# A minibinder against the PH domain of Rtt106

The binder covered a patch of strands and loops on the PH domain of Rtt106, a histone chaperone from Saccharomyces cerevisiae. Largely nonpolar side chains lay beside an exposed strand edge, with charged residues around the rim.

Target sequence: INSFHLQCHRGTKEGTLYFLPDHIIFGFKKPILLFDASDIESITYSSITRLTFNASLVTKDGEKYEFSMIDQTEYAKIDDYVKRK

Starting binder, 93 residues: QEFRRNIRLFIEILKIFFGIDEDAELKADVEGSDDDELVFTISNGDDEFEFTLYDADNPKYEEELDDDDDDVFVFEMKDENGRRLILIVRKRN

Predicted starting complex, target first:
């Protein structure tokens, strides 16, 4: 299966972002965010530097979540996941 | 509630956060359901894991948010209709 995970921040909280076949999970201790992939409207990228970038997740009901400090080496995996969805 | 459609998700949670074997034989059993909460378990023969679902408007889960226990994981999710739910997963002994 094509699941993967990466380290990132959400605001001041450092955590792990898991990309699963039908779900995305952002894990810091409590509460852990859990998204059904079918509820995601878009994932877009911003704040791109040589080393890191941000990903913005927008749900179909209009909520926005920004994940920051994502290592540039993770970009291709995320983009591949987004395009396959 | 569509908890049975989410069984695969619950198994993934156990694999990620509790490290269970992907090949383990798993059995689920619903233990309680009332207006305020749904409780069920998933076991692999050696360990039993308790899942409790609350509507996010139900204050009972707030005590679990303050718990520093490393064996308890609290998830925020939405059901099929967009209702906010709190899922609490813990290992039983």
């Amino acid at each position: 299966i094509n699941s993967f995970h990466l380290q990132c921040h959400r605001g001041t909280k450092e955590g792990t972002l898991y990309f699963l076949p039908d779900h995305i999970i952002f894990g810091f201790k409590k509460p852990i965010l859990l998204f059904d992939a079918s509820d995601i409207e878009s994932i877009t990228y911003s704040s791109i530097t040589r080393l890191t970038f941000n990903a913005s997740l927008v749900t179909k009901d209009g909520e926005k979540y920004e994940f920051s400090m994502i290592d540039q080496t993770e970009y291709a995996k995320i983009d591949d996941y987004v395009k396959r969805k | 509630q569509e908890f049975r459609r989410n069984i695969r998700l619950f198994i993934e949670i156990l694999k990620i956060f509790f490290g269970i074997d992907e090949d383990a034989e798993l059995k689920a059993d619903v233990e309680g359901s009332d207006d305020d909460e749904l409780v069920f378990t998933i076991s692999n023969g050696d360990d039993e894991f308790e899942f409790t679902l609350y509507d996010a408007d139900n204050p009972k889960y707030e005590e679990e948010l303050d718990d520093d226990d490393d064996d308890v994981f609290v998830f925020e999710m939405k059901d099929e209709n967009g209702r906010r739910l709190i899922l609490i997963v813990r290992k039983r002994n």

All structures and binding effects described here were inferred by computation, and none was observed experimentally.

At the start, the binder's first helix laid L9 against target H23 and L34, I16 against target Y18 and L20, and F17 against target I32. Its fourth strand paired with the target's strand edge through backbone hydrogen bonds, from binder V74 and E76 to target I32 and L34. Each design below carried changes to the binder and was compared with the running best, initially this starting sequence.

## The fourth strand and the approach to it

The design with D68R and F73L ranked worse. L73 only grazed target I32, where phenylalanine had rested, and position 68 made no lasting contact either way. Backbone hydrogen bonding to target K30 moved from binder D67 to D69 and V72. The loop had apparently rearranged, though either change could have been responsible.

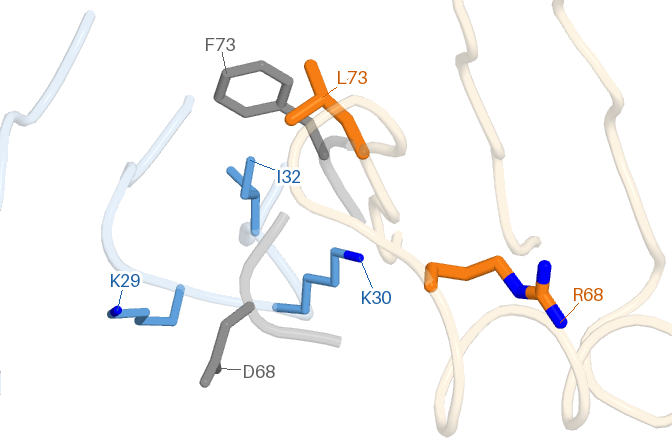
F73L and D68R near target K29, K30 and I32, with old side chains gray, new ones orange and target residues blue. Only one of the repeated predictions is pictured each time, with dashes for its possible hydrogen bonds; the text follows the consensus of the predictions, so the two can differ.

D67T with V72L was predicted to be tolerated, without displacing the running best. T67 kept the hydrogen bond to target K30, as suits a bond made through the backbone, and L72 brushed K30 as lightly as valine had.

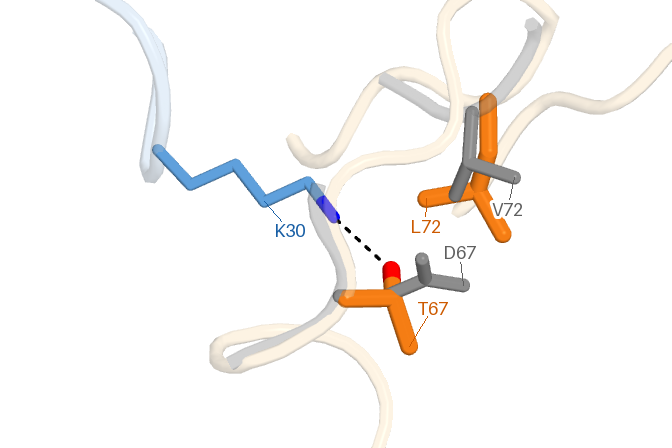
D67T and V72L near target K30.

Combining L9M, D70Y, F73L and E76R was predicted to be severely damaging. The complex could not be modelled reliably, leaving the new contacts unknown. The changes had altered nonpolar residues facing target H23, L34 and I32, as well as the paired strand, so none could be singled out.

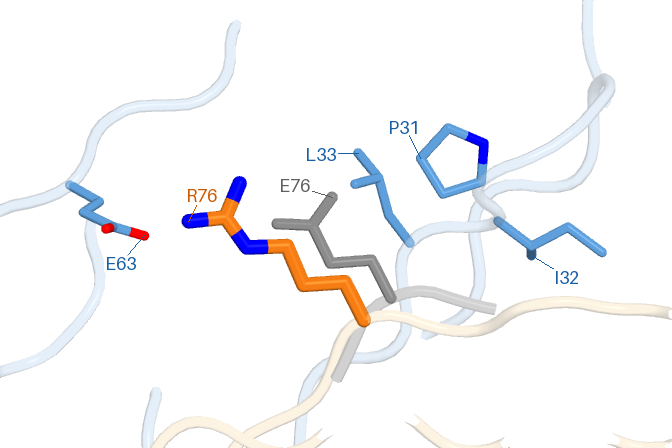
E76R near target P31, I32, L33 and E63.

E12L, E64R, L65V and F73H together underperformed in silico. L12 settled against target L20, which glutamate had hardly reached. However, R64 lost the backbone hydrogen bond to target K30, the shorter V65 lost most of leucine's contact with target K30 and P31, and H73 only skimmed K30 and I32. These losses may have outweighed the gain.

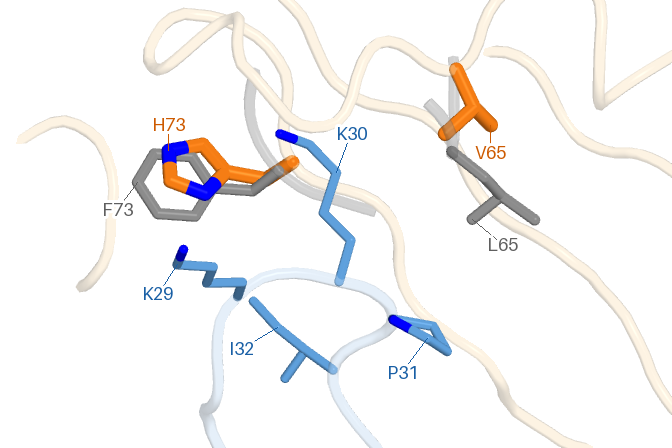
L65V and F73H near target K29, K30, P31 and I32.

A design carrying L9A, D71P, F75L and E76R ranked far worse, and its position on the target was uncertain. Binder L9 and F75 had both leaned on target L34, so shrinking them together may have left that nonpolar side chain poorly covered.

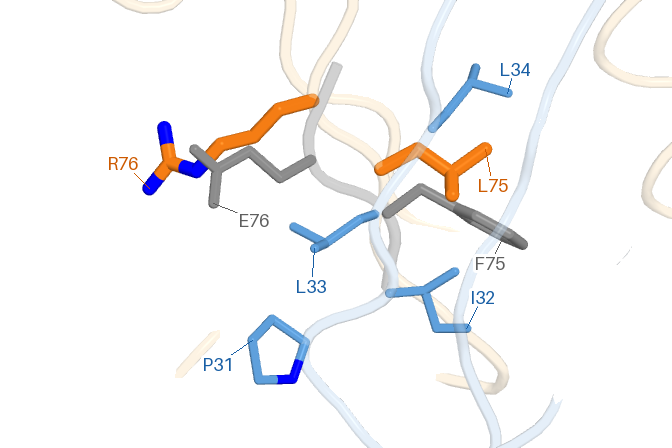
E76R and F75L near target P31, I32, L33 and L34.

## The first helix and the neighboring strand

With I16W, D70Q, F75L and K78N, the binder was predicted to bind much worse. No dependable placement emerged. Tryptophan may have fitted poorly against target Y18 and L20, and neutral asparagine could not replace the salt bridges from binder K78 to target D61 and E63.

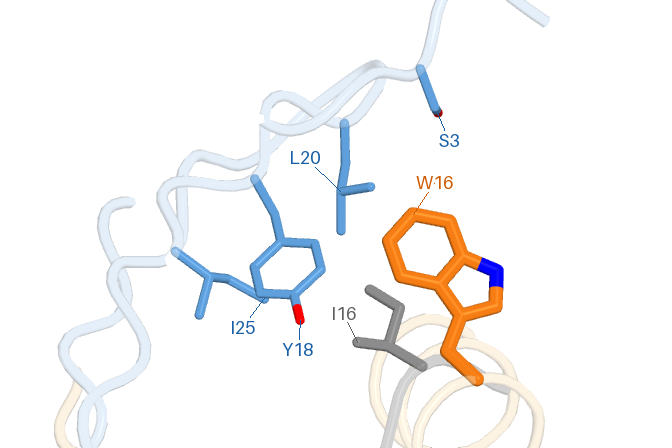
I16W near target S3, Y18, L20 and I25.

I13L and E76M left the ranking essentially level and were not kept. Position 13 traded a faint contact with target L34 for one with target I25. M76 preserved the strand pairing and added contact with target P31, so an extra nonpolar contact did not guarantee a better design.

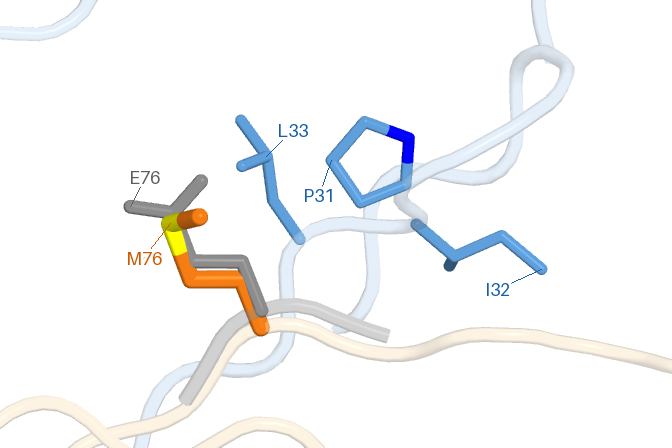
E76M near target P31, I32 and L33.

The pair E76L and L87M outperformed the running best in silico and replaced it. L76 retained the backbone bonds to target I32 and L34 and now nestled against target L33, while position 87 stayed clear of the target. Leucine plausibly suited this nonpolar neighbor better than glutamate, although an indirect contribution from M87 remained possible.

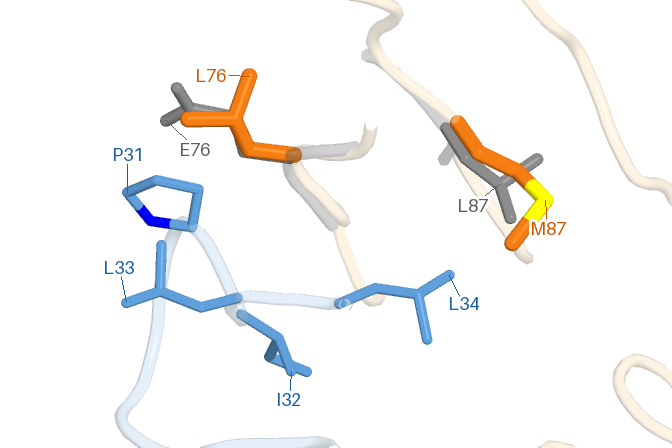
E76L and L87M, shown with target P31, I32, L33 and L34.

E12V, I16Y and M77Y ranked much worse as a set. V12 gained firmer contact with target L20, Y16 still met target Y18 and L20, and Y77 still met target L34. The contacts did not explain the drop, though the bulkier tyrosines may have fitted less comfortably.

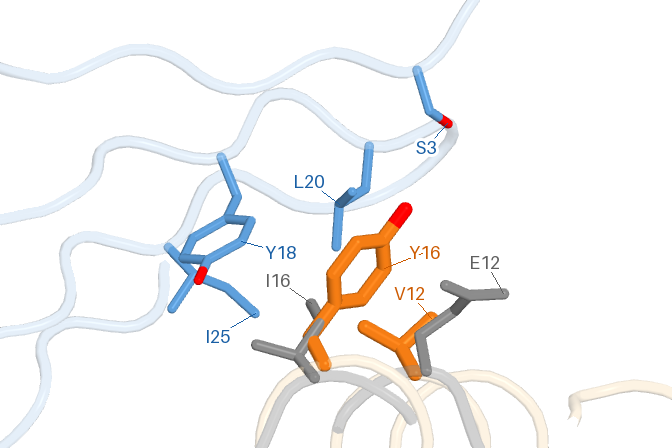
I16Y and E12V near target S3, Y18, L20 and I25.

F3R with F73A made no appreciable difference in silico and was set aside. Position 3 remained off the interface, and A73 gave up most of the contact with target I32. The ring at 73 therefore seemed dispensable here, a caution against blaming that position alone for earlier declines.

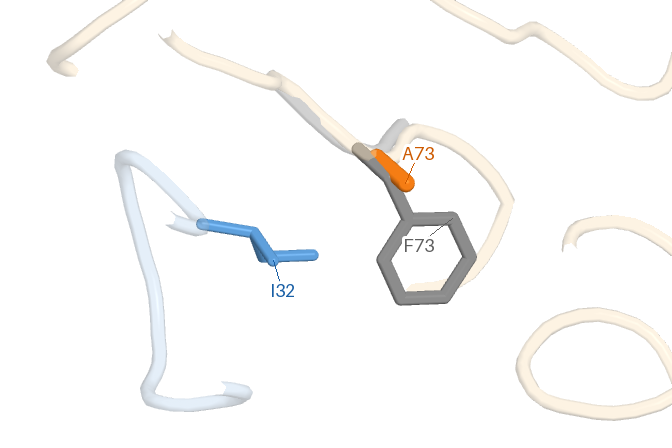
F73A beside target I32.

The changes I16L, V72I and F75Y were predicted to be highly damaging. The binder could not be placed with confidence. Although chemically modest, they reshaped the side chain facing target Y18 and L20 and added a hydroxyl to the ring facing target I32. Either might have disturbed a close nonpolar fit.

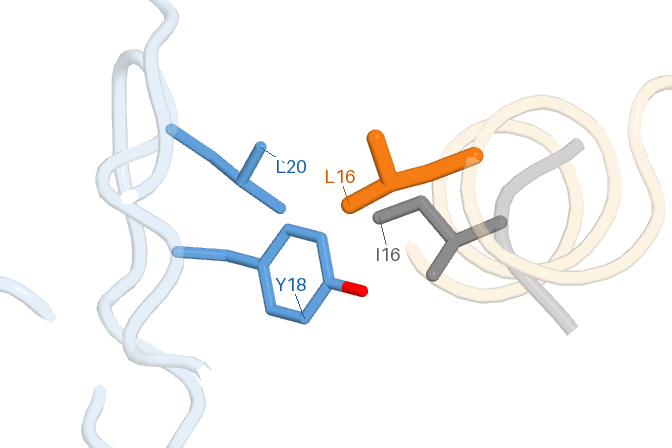
I16L beside target Y18 and L20.

R5K, V74Y, F75Y and K78A also ranked far below the running best, with no trustworthy model of the complex. Binder V74 had fitted against target K30 within the paired strand, where tyrosine might have been too bulky. Alanine at 78 also removed the charge that had attracted target D61 and E63.

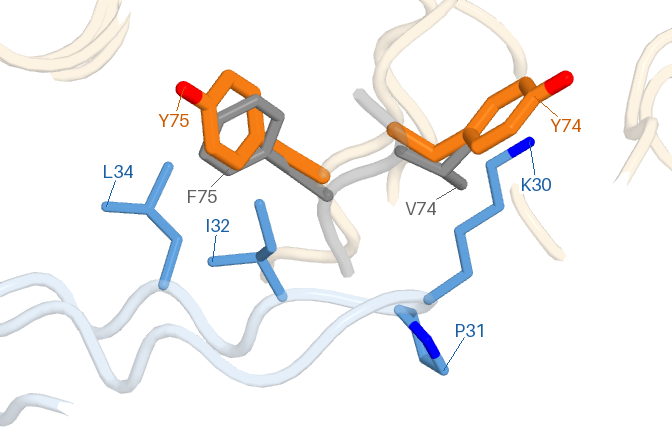
V74Y and F75Y, laid onto the earlier design's pose, near target K30, P31, I32 and L34.

R8V with F17M underperformed by a wide margin in silico. Binder R8, initially salt-bridged to target D22, made only a glancing contact in the running best, and valine lost even that. M17 kept contact with target I32 but lost target I25, suggesting that the broad ring had covered this patch better.

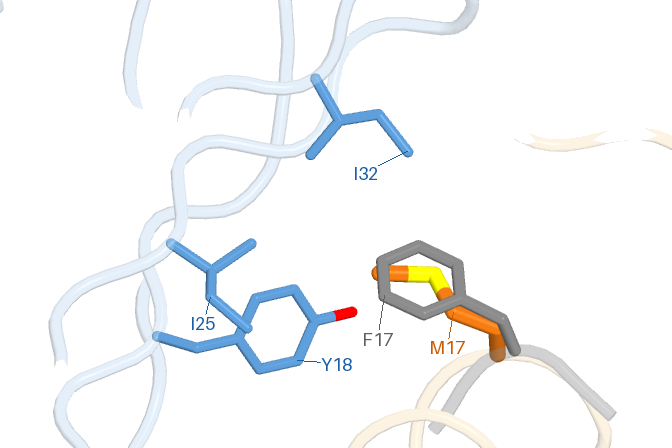
F17M near target Y18, I25 and I32.

## The binder's scaffold and the interface rim

Together, E48V, D70P and R83K were predicted to be advantageous, and this design became the running best. None of these positions held a steady target contact before or after, so contacts offered no explanation. Valine's preference for strands or proline's stiffening of a loop might have helped indirectly.

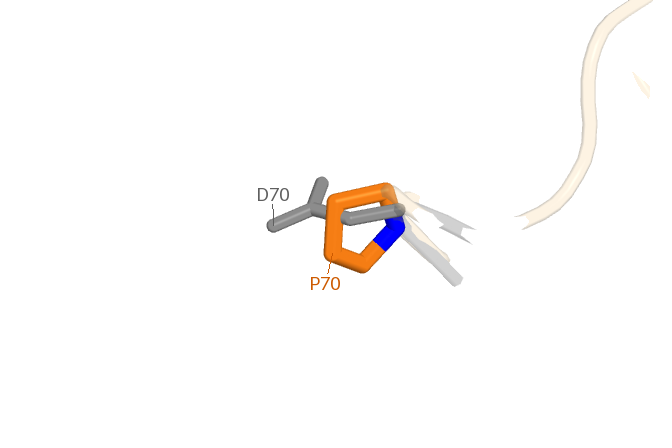
D70P, with no target residue close enough to be drawn.

The design bearing L9S, L76F, M77R and K78V was predicted to bind far worse, and its binding arrangement was unresolved. It put polar side chains at both 9 and 77, which had covered target L34. It also enlarged the residue against target P31 and L33 and removed the lysine that paired with target D61 and E63.

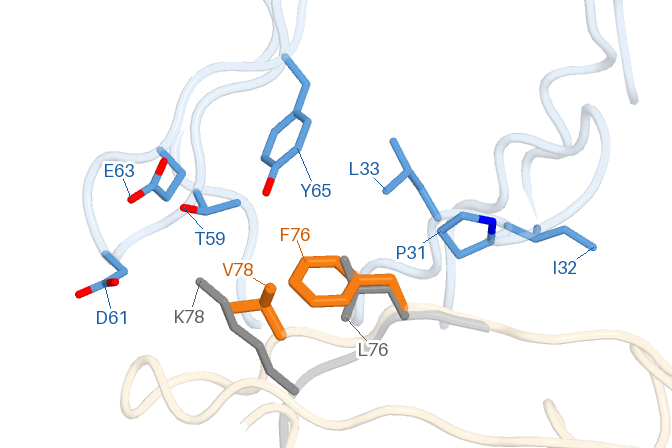
L76F and K78V near target P31, I32, L33, T59, D61, E63 and Y65.

L9E with D67L ranked much worse, and no reliable complex was obtained. Glutamate put a negative charge where leucine had met target H23 and L34, close to acidic target D22. That was a plausible mismatch, but D67L might also have unsettled the loop bonded to target K30.

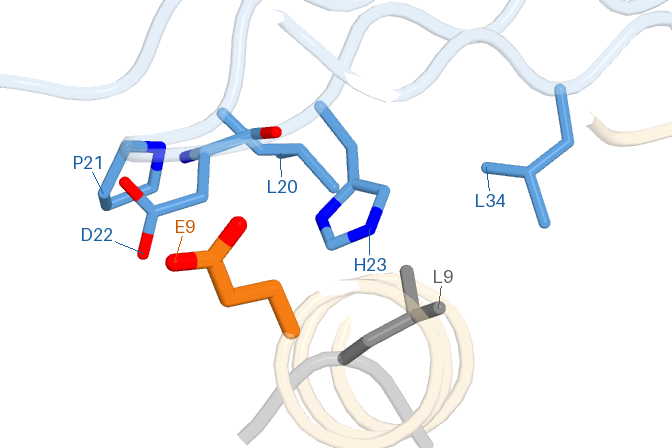
L9E, laid onto the earlier design's pose, near target L20, P21, D22, H23 and L34.

A28G, G45E, V72L and I88T ranked better and were carried forward. L72 touched target K30 only lightly, like valine, and the other positions had no lasting target contact before or after. Since V72L had earlier appeared in a neutral design, the gain may have come through the binder's own fold, but the contacts left it unexplained.

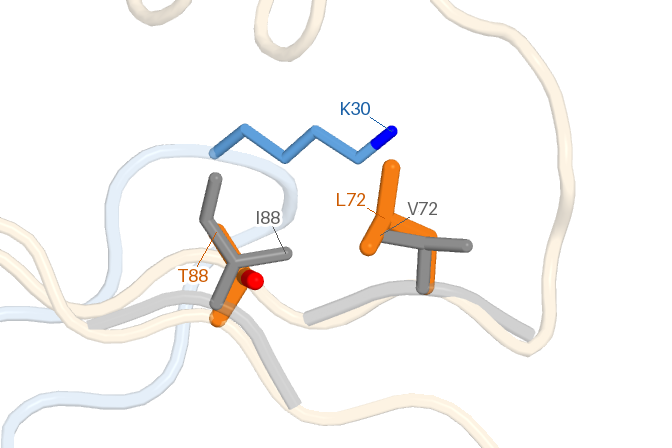
V72L and I88T, shown with target K30.

## The whole interface

That design was the best overall, ranking far better than the start with a confidently predicted interface. It carried A28G, G45E, E48V, D70P, V72L, E76L, R83K, L87M and I88T. Among these, only L76 made substantial contact with the target.

Final binder: QEFRRNIRLFIEILKIFFGIDEDAELKGDVEGSDDDELVFTISNEDDVFEFTLYDADNPKYEEELDDDDPDLFVFLMKDENGKRLIMTVRKRN

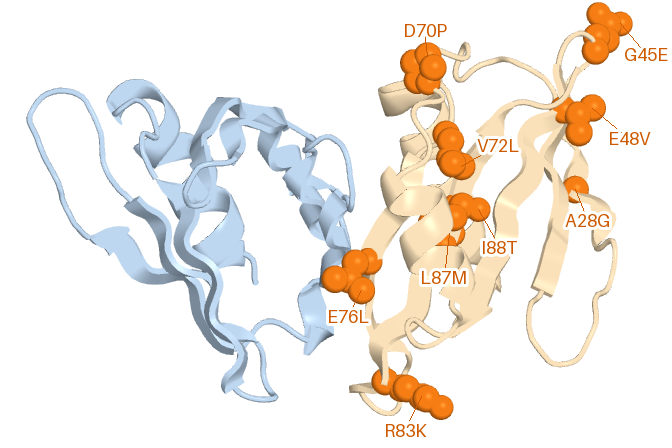
The whole final complex, with the target pale blue, the binder pale orange and side chains that differ from the start as orange spheres.

The predictions favored a binder strand paired with target I32 and L34 through the backbone at positions 74 and 76, with leucine at 76 against target P31 and L33. Around it they favored nonpolar side chains of the original shapes: binder L9 and M77 over target L34, I16 against target Y18 and L20, and F17 and F75 against target I32. The ring at binder 73 appeared optional.

At the rim, the best model held target K30 through backbone hydrogen bonds with binder E64 and D67 and contact with L65 and V74. Positive binder residues met the acidic edges, K78 pairing with target D61 and E63, and the unchanged R5 with target D22 and D36.

The predictions disfavored designs that replaced binder L9, I16, F17 or F75, put tyrosine at 74 or 77, put arginine at 76 or 77, or removed the charge at 78. Because these changes always came with others, each was a warning rather than an isolated effect.